# Design review: an antibody Fv against orotate phosphoribosyltransferase

The target is orotate phosphoribosyltransferase from a Flavobacteriaceae bacterium: MRLESSIATLTKPVEEVFEKLTQASTYKLLMPKEASFHVKDDKHFSFKLAGMPVIPLKLELQKPNTQIVMTADGGSVPFELHANLEAIDGETKIQLVFEGNINPMMQMMVKKPLIQFLEVLITNSGKL

Starting Fv, with heavy (H:) and light (L:) chains each numbered sequentially: VH: QVQLQQSGADLVRPGASVKLSCTASGFTITKSSMHWVKQRPEQGLEWIGRIDAKKGKTKYAPKFQDKATLTADTSSNTAYLQLSSLTSEDTAVYYCGRGARFDSWGQGTTLTVSS VL: DIVMTQSQKLMSTSVGDRVSITCKASQIVGVELAWYQQKPGQSPKPLIYLVINRHTGVPDRFTGSGSGTDFTLTINNVQSDDLADYFCLQSFQPPRTFGAGTKLELK

Co-folded model of the target and the binder:
């Protein structure tokens, strides 16, 4: 299952956006207001939405100025969250991508909430 | 503090050319795109174009391709809008702005083209 | 070109009221939607960017909402200082296009 956010344009150079996104603490800025957020260290963080289990994430892979890959860190469902960056006109385009192995029945139930969650995250990217 | 300081009001004759300036402080124009808009009371805000000051690359709205020329001088941190073959339709307030979303605006330059 | 339509050209209200100003795009613009305030004789002032994000110094009584093609700027507890024109901008694709504006006036 692969889901994409809208693309947002940030008025900062890609190097500045990338540097911020390599820090686990930065992801608090992206979270919905109602979410609980906890940083374990510079590469590990977790968040919790009401009625959901805590979701731990690890900053696993960093491609300079192009991509940050976050992976589920010991959760029940394996998935990845990608932050994809592109330099355009001295500014930065960012898009979030969810990739996970979710059974077909569960996909039908979670697709819309996950898309909505990705849209909240990308909308909050203006805080970067 | 980010500021965009534009050149002063200008009165010009039809057929002439004019070059308007926009000097940035609080940021370097090579780190963002610089945009220009035209405002007239009955036509609202119209996007003219933008320049990537680092690479010198420009993009124009189709209606301004033969009217406007965007340039930048990175040493003075200044963007320029040149308007050619002026007519009364070019009488307007012209704004510069930082980035595609205009997160900072200049104070505007009033251009009057007298008949 | 993407057309940004603000169907309400003039709105009359009273201090303390809640006002909602709408902006509709002729096609999907994702999250690349901003709002500006302009008072007579002044340059536009940024209010909201990326649909919901308040620019520095903007009071929290200004809120943005919407998605896709339909967007709303809401002003809660309207103040006399809010007398201005309000317009949206899409930054999704060139040419960048503005709404024609909504003038807010007090009764």
């Amino acid at each position: 299952m692969r889901l994409e956010s809208s693309i947002a344009t940030l008025t900062k150079p890609v190097e500045e956006v990338f540097e911020k996104l390599t820090q686990a603490s930065t992801y608090k800025l992206l979270m919905p207001k109602e979410a609980s957020f906890h940083v374990k260290d510079d590469k590990h963080f977790s968040f919790k939405l009401a009625g959901m289990p805590v979701i731990p994430l690890k900053l696993e892979l960093q491609k300079p100025n192009t991509q940050i890959v976050m992976t589920a860190d010991g959760g029940s469902v394996p998935f990845e969250l990608h932050a994809n960056l592109e330099a355009i006109d001295g500014e930065t385009k960012i898009q979030l991508v969810f990739e996970g192995n979710i059974n077909p029945m569960m996909q039908m139930m979670v697709k819309k909430p996950l898309i909505q969650f990705l849209e909240v995250l990308i909308t909050n990217s203006g805080k970067l | 503090q980010v500021q965009l300081q534009q050149s002063g009001a200008d009165l010009v004759r039809p057929g002439a050319s004019v070059k308007l300036s926009c000097t940035a402080s609080g940021f370097t124009i090579t780190k963002s795109s610089m945009h220009w808009v035209k405002q007239r009371p009955e036509q609202g805000l119209e996007w003219i174009g933008r320049i990537d000051a680092k690479k010198g690359k420009t993009k124009y709205a189709p209606k301004f391709q033969d009217k406007a020329t965007l340039t930048a001088d990175t040493s003075s941190n200044t963007a320029y809008l040149q308007l050619s073959s002026l007519t009364s339709e070019d009488t307007a307030v012209y704004y510069c702005g930082r980035g595609a979303r205009f997160d900072s605006w200049g104070q505007g330059t009033t251009l009057t083209v007298s008949s | 070109d993407i057309v940004m339509t603000q169907s309400q050209k003039l709105m009359s209200t009273s201090v303390g009221d809640r006002v909602s100003i709408t902006c509709k795009a002729s096609q999907i613009v994702g999250v690349e939607l901003a709002w500006y305030q302009q008072k007579p004789g002044q340059s536009p002032k940024p209010l909201i960017y990326l649909v919901i994000n308040r620019h520095t110094g903007v009071p929290d009584r200004f809120t943005g909402s919407g998605s896709g093609t339909d967007f709303t700027l809401t002003i809660n507890n309207v103040q006399s200082d809010d007398l201005a024109d309000y317009f949206c901008l899409q930054s999704f694709q060139p040419p960048r296009t503005f709404g024609a504006g909504t003038k807010l006036e007090l009764k």

All structures and binding outcomes here are computed predictions, and none has been measured.

## H:D52N

Versus the starting parent, the H:D52N variant is predicted to be the stronger binder. In CDR-H2, H:D52 presses against target D89, bringing two negative charges together. Asparagine keeps the packing and adds a hydrogen bond to that aspartate. Relief of repulsion probably outweighs the accompanying losses, including the H:S33 hydrogen bond to target E91. This variant becomes the parent.

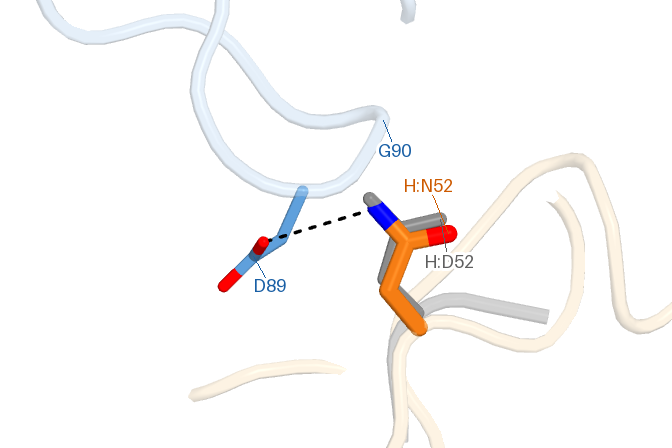
H:D52N beside target D89 and G90, with the old side chain gray, the new one orange and target residues blue. The close-ups each come from a single predicted structure, whose polar contacts are dashed; the text follows the consensus of the predictions, so the two can differ.

## H:S32R

Judged against the parent, H:S32R confers improved predicted binding. The CDR-H1 serine only grazes target D89 and E91, whereas arginine packs against target T11 and forms a salt bridge with E91. A long, positive side chain appears to suit this acidic patch, although H:R101 loses its hydrogen bond to the target T9 backbone. The replacement is carried forward.

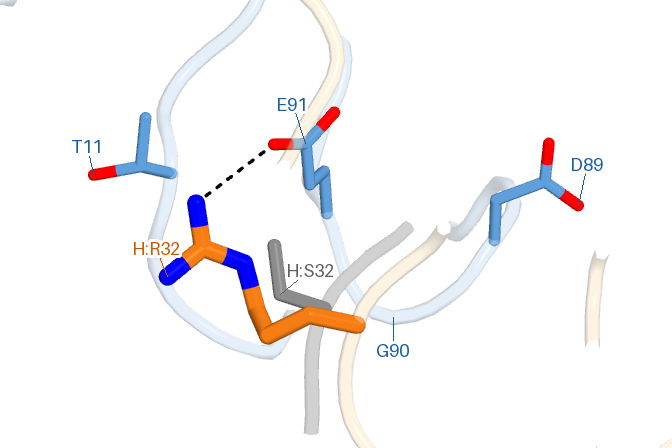
H:S32R with target T11, D89, G90 and E91.

## L:V31I

Relative to the parent, L:V31I is predicted to disfavor complex formation. In CDR-L1, valine rests against target S6 and A8, and isoleucine extends that packing to I122. However, H:A100 loses its backbone hydrogen bond to target E91, and H:R101 shifts its bond from target T11 to T9. The extra bulk may alter how the Fv sits. Valine stays.

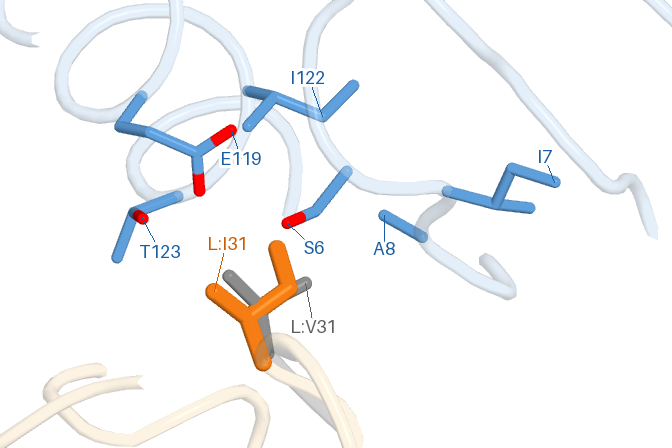
L:V31I with target S6, A8 and I122.

## L:F92L

Versus the parent, the L:F92L variant is modelled as an about equally good binder. Neither side chain at this CDR-L3 position keeps a contact with the target. The same H:A100 and H:R101 bond changes seen with L:V31I recur without evident cost, so they alone are unlikely to explain that earlier result. The parent is retained.

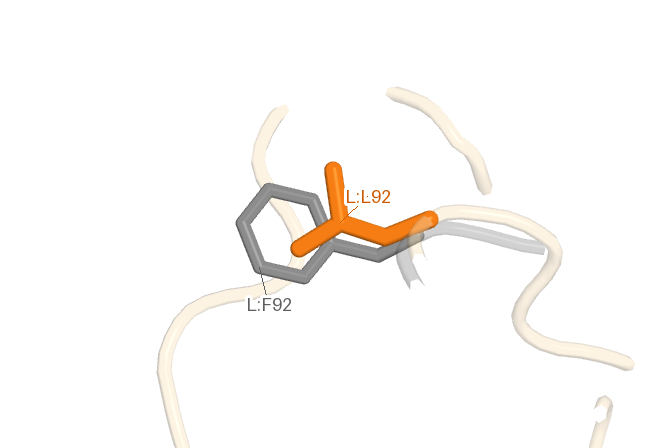
L:F92L, with no target residue near enough to draw.

## L:V31S and L:V51R

Judged against the parent, L:V31S with L:V51R confers greatly diminished predicted binding. In the parent, L:V31 covers target S6 and A8, while L:V51 in CDR-L2 just brushes target T123. The variant cannot be placed reliably on the target. Lost nonpolar packing or a bulky new charge could be responsible, but their effects cannot be separated. Both are dropped.

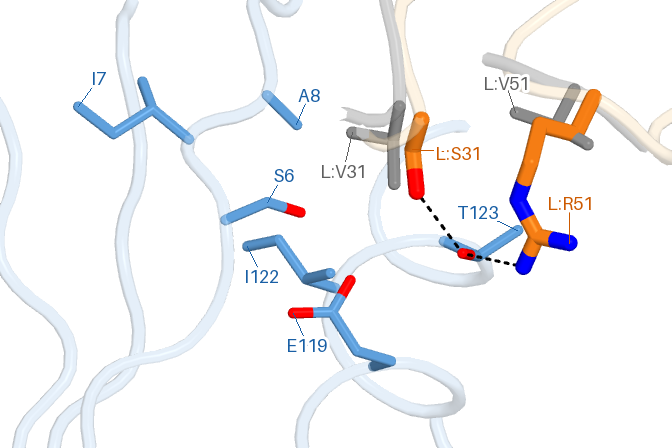
L:V31S and L:V51R with target S6, A8, I122 and T123.

## L:E32Y

Relative to the parent, L:E32Y is expected to strongly disfavor complex formation. The CDR-L1 glutamate lies against target A8 and T9 and hydrogen-bonds to both the backbone and side chain of T9. With tyrosine the Fv docks differently, setting the ring among target P13, V14, A87, I88 and G90, with hydrogen bonds to the V14 and E91 backbones. This suggests that the carboxylate helps anchor the original arrangement, and it is kept.

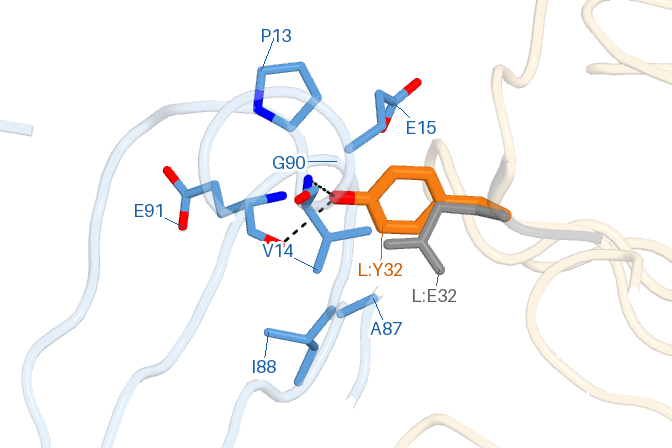
L:E32Y near target P13, V14, I88 and E91, with the old binder laid onto the new pose.

## H:R32G

Versus the parent, the H:R32G variant is predicted to be the weaker binder. Glycine gives up the salt bridge to target E91 and the packing against T11, leaving only glancing contact with D89 and G90. H:D103 picks up contacts with target T11, apparently too little to compensate. Arginine remains.

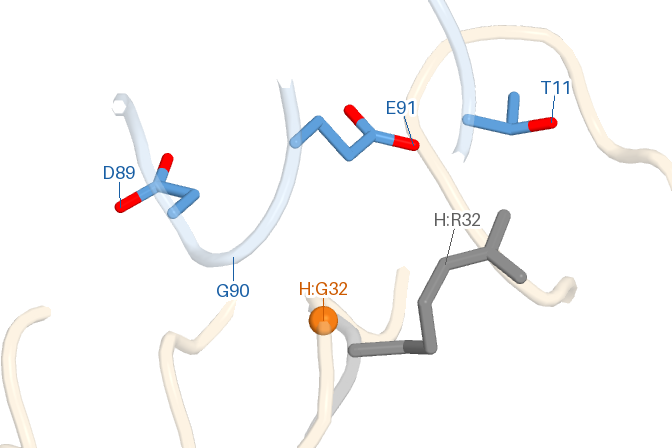
H:R32G with target T11, D89, G90 and E91.

## H:D103K and L:V51H

Judged against the parent, H:D103K with L:V51H confers sharply diminished computed binding. The CDR-H3 lysine loses the aspartate's marginal contact with target T11, while L:H51 gains a hydrogen bond to target T123. Elsewhere, H:R32 loses its salt bridge and sits near the like charge of target K12, and H:N52 loses its bond to target D89. These losses plausibly outweigh a new salt bridge from H:K57 to that aspartate. Neither replacement can be blamed alone, and neither is kept.

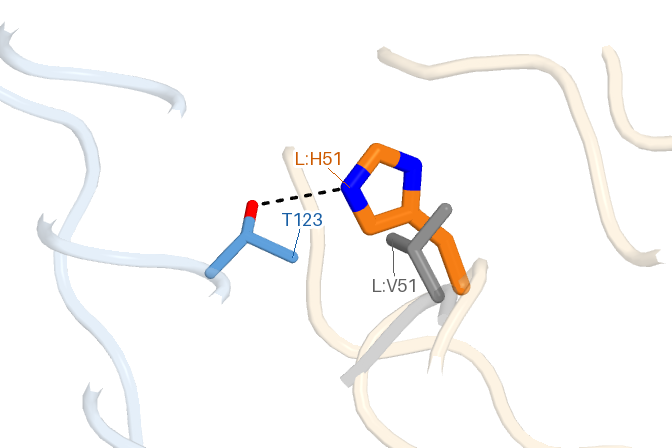
L:V51H beside target T123.

## L:I52Y

Relative to the parent, L:I52Y seems in the model to disfavor complex formation. The CDR-L2 isoleucine leans on target T123. Tyrosine preserves this and adds packing and a hydrogen bond with target N124, while H:R101 again moves from target T11 to T9. The contacts do not explain the decline. Isoleucine stays.

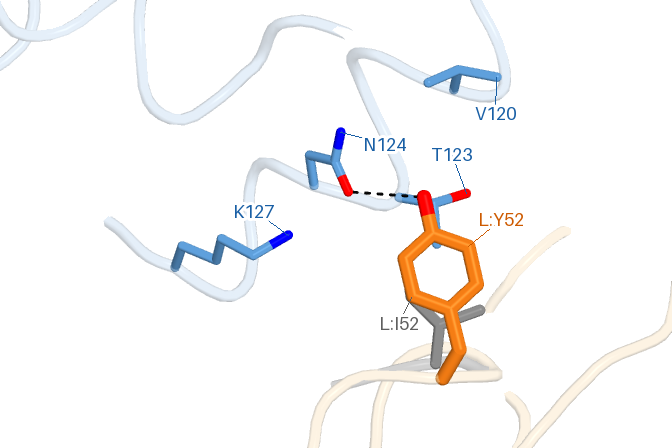
L:I52Y with target V120, T123, N124 and K127.

## L:N53K

Versus the parent, the L:N53K variant is predicted to be a far weaker binder. In CDR-L2, the asparagine hydrogen-bonds to the target T123 backbone and to K127, and packs against G126. The lysine variant yields no dependable structure of the complex. It probably sacrifices the amide's short-range bonds and brings positive charge close to target K127. The parent stands.

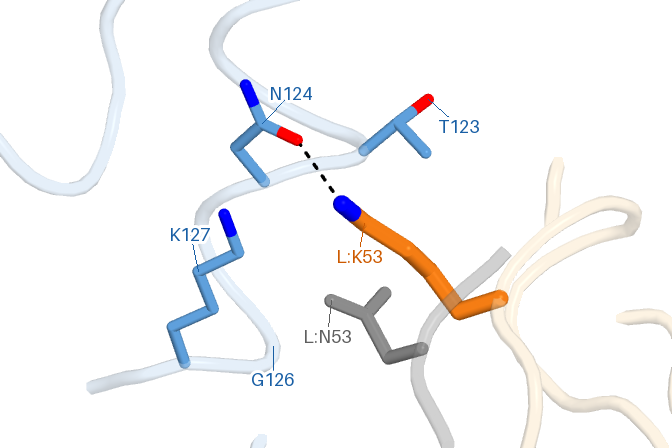
L:N53K with target T123, N124, G126 and K127.

## H:R32Y and H:G99D

Judged against the parent, H:R32Y with H:G99D confers much poorer predicted binding. In the parent, H:R32 pairs with target E91, which H:G99 in CDR-H3 only skims. The variant's placement is too uncertain to assign contacts. Removing a positive charge and adding a negative one near that glutamate could both hurt, but their shares are unknown. Both are discarded.

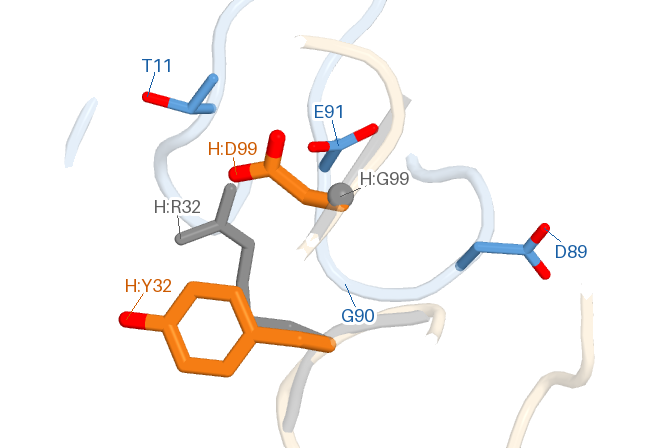
H:R32Y and H:G99D near target T11, D89 and E91, with the variant laid onto the parent's pose.

## H:N52H

Relative to the parent, H:N52H is computed to strongly disfavor complex formation. Like asparagine, histidine packs against target D89 and hydrogen-bonds to it. However, that aspartate loses its packing with H:S33 and its salt bridge with H:R50. The larger ring may keep its own contact at its neighbors' expense. Asparagine is retained.

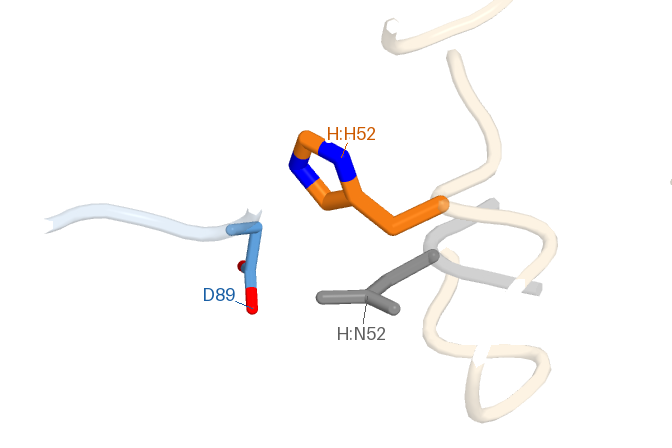
H:N52H beside target D89.

## L:Y49S

Versus the parent, the L:Y49S variant is expected to be the weaker binder. This framework tyrosine rests on target G126 and hydrogen-bonds to its backbone. Serine also carries a hydroxyl but makes no lasting contact, presumably because it is too short to span the gap. The replacement is not kept.

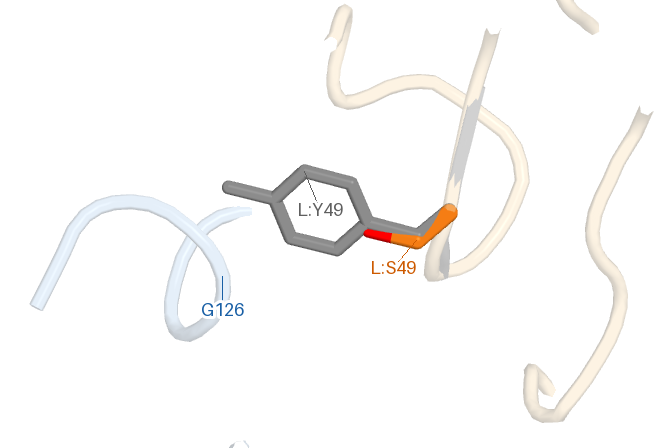
L:Y49S beside target G126.

## L:L50M

Judged against the parent, L:L50M confers greatly diminished modelled binding. The CDR-L2 leucine packs against target A8, and methionine also reaches L10, T123 and G126. Meanwhile, L:E32 loses its packing with target T9, and H:A100 its bond to target E91. The longer side chain may disturb the fit along the target strand, though the contacts do not clearly account for so large a drop. Leucine stays.

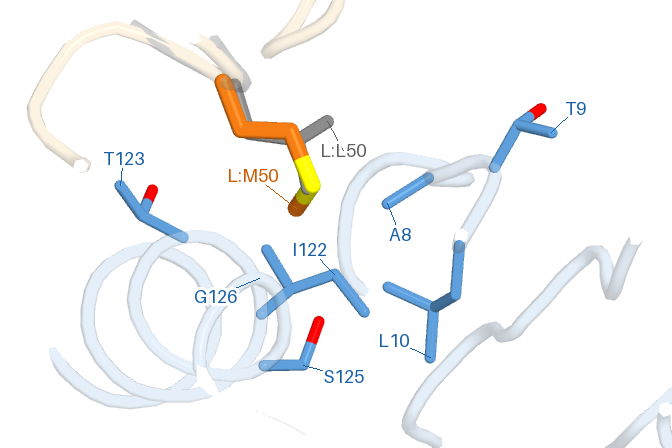
L:L50M with target A8, L10, T123 and G126.

## H:M34I and H:R101H

Relative to the parent, H:M34I with H:R101H is predicted to favor complex formation. In CDR-H3, H:R101 packs against and hydrogen-bonds to target T11. Histidine keeps the packing while bonding to the target T9 backbone, and H:A100 gains packing against T9. In CDR-H1, neither H:M34 nor H:I34 steadily touches the target. The histidine offers the more visible explanation, but an indirect effect of isoleucine on loop shape cannot be excluded. Both enter the parent.

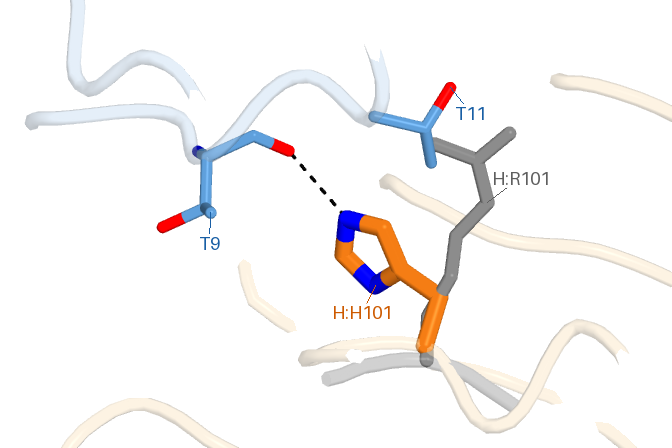
H:R101H with target T9 and T11.

## L:N53D

Versus the new parent, the L:N53D variant is predicted to be the weaker binder. Aspartate still packs against target G126 but loses the hydrogen bond to the T123 backbone, and L:Y49 loses its bond to target G126. Since aspartate matches asparagine in size but cannot donate a side-chain hydrogen bond, the position probably needs a compact donor. Asparagine remains.

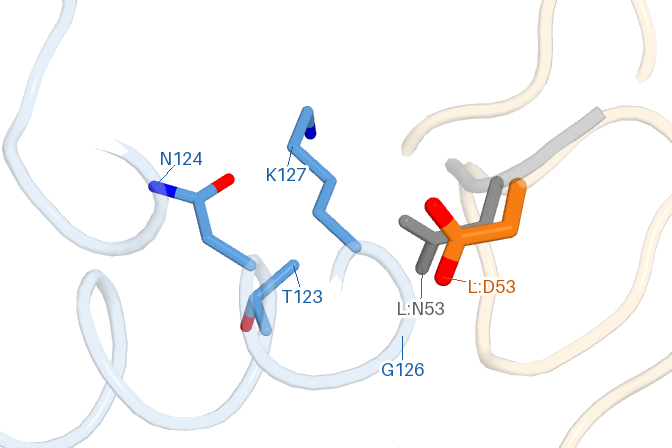
L:N53D with target T123, N124, G126 and K127.

## L:Y49R

Judged against the parent, L:Y49R confers essentially no change in predicted binding. Arginine loses the ring's packing against target G126 but preserves the hydrogen bond to its backbone. Together with L:Y49S, this suggests that reaching the backbone with a donor matters more than aromaticity. The parent keeps tyrosine.

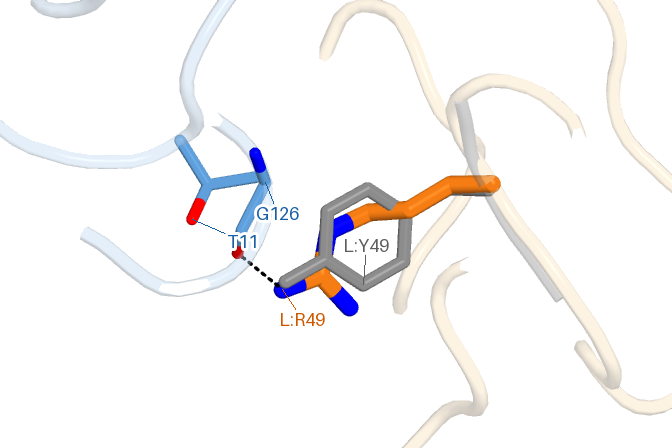
L:Y49R with target T11 and G126.

## H:S32R, H:M34I, H:D52N and H:R101H together

The best design overall carries these four replacements. It is predicted to bind far better than the starting Fv, and its interface is modelled with confidence.

Final sequence: VH: QVQLQQSGADLVRPGASVKLSCTASGFTITKRSIHWVKQRPEQGLEWIGRINAKKGKTKYAPKFQDKATLTADTSSNTAYLQLSSLTSEDTAVYYCGRGAHFDSWGQGTTLTVSS VL: DIVMTQSQKLMSTSVGDRVSITCKASQIVGVELAWYQQKPGQSPKPLIYLVINRHTGVPDRFTGSGSGTDFTLTINNVQSDDLADYFCLQSFQPPRTFGAGTKLELK

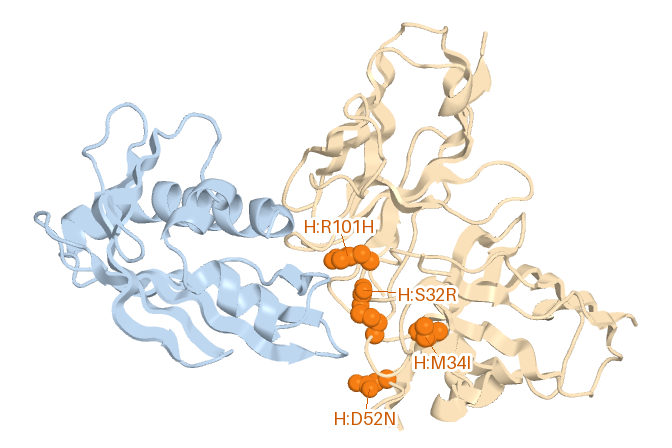
The final complex, with the target pale blue, the binder pale orange and side chains that differ from the start as orange spheres.

At the acidic target residues D89 and E91, the predictions favor positive charges and a small neutral partner. H:R32 forms a salt bridge with target E91, which also takes a backbone hydrogen bond from H:A100, while H:R50, H:N52 and H:S33 surround target D89. An acid or a ring in place of H:N52 is disfavored, as is a very short residue in place of H:R32.

Along target S6 to T11, they favor hydrogen bonds to T9 from L:E32 and H:H101, the latter tested only alongside H:I34. Modest branched side chains, L:V31 and L:L50, suit target A8.

At the target helix from T123 to K127, they favor aliphatic packing from L:I52, a compact amide at L:N53 and a long donor, either L:Y49 or L:R49. The predictions argue against charging L:N53, and against lengthening or enlarging L:V31, L:E32, L:L50 or L:I52, where each such variant touches more target residues yet fares worse.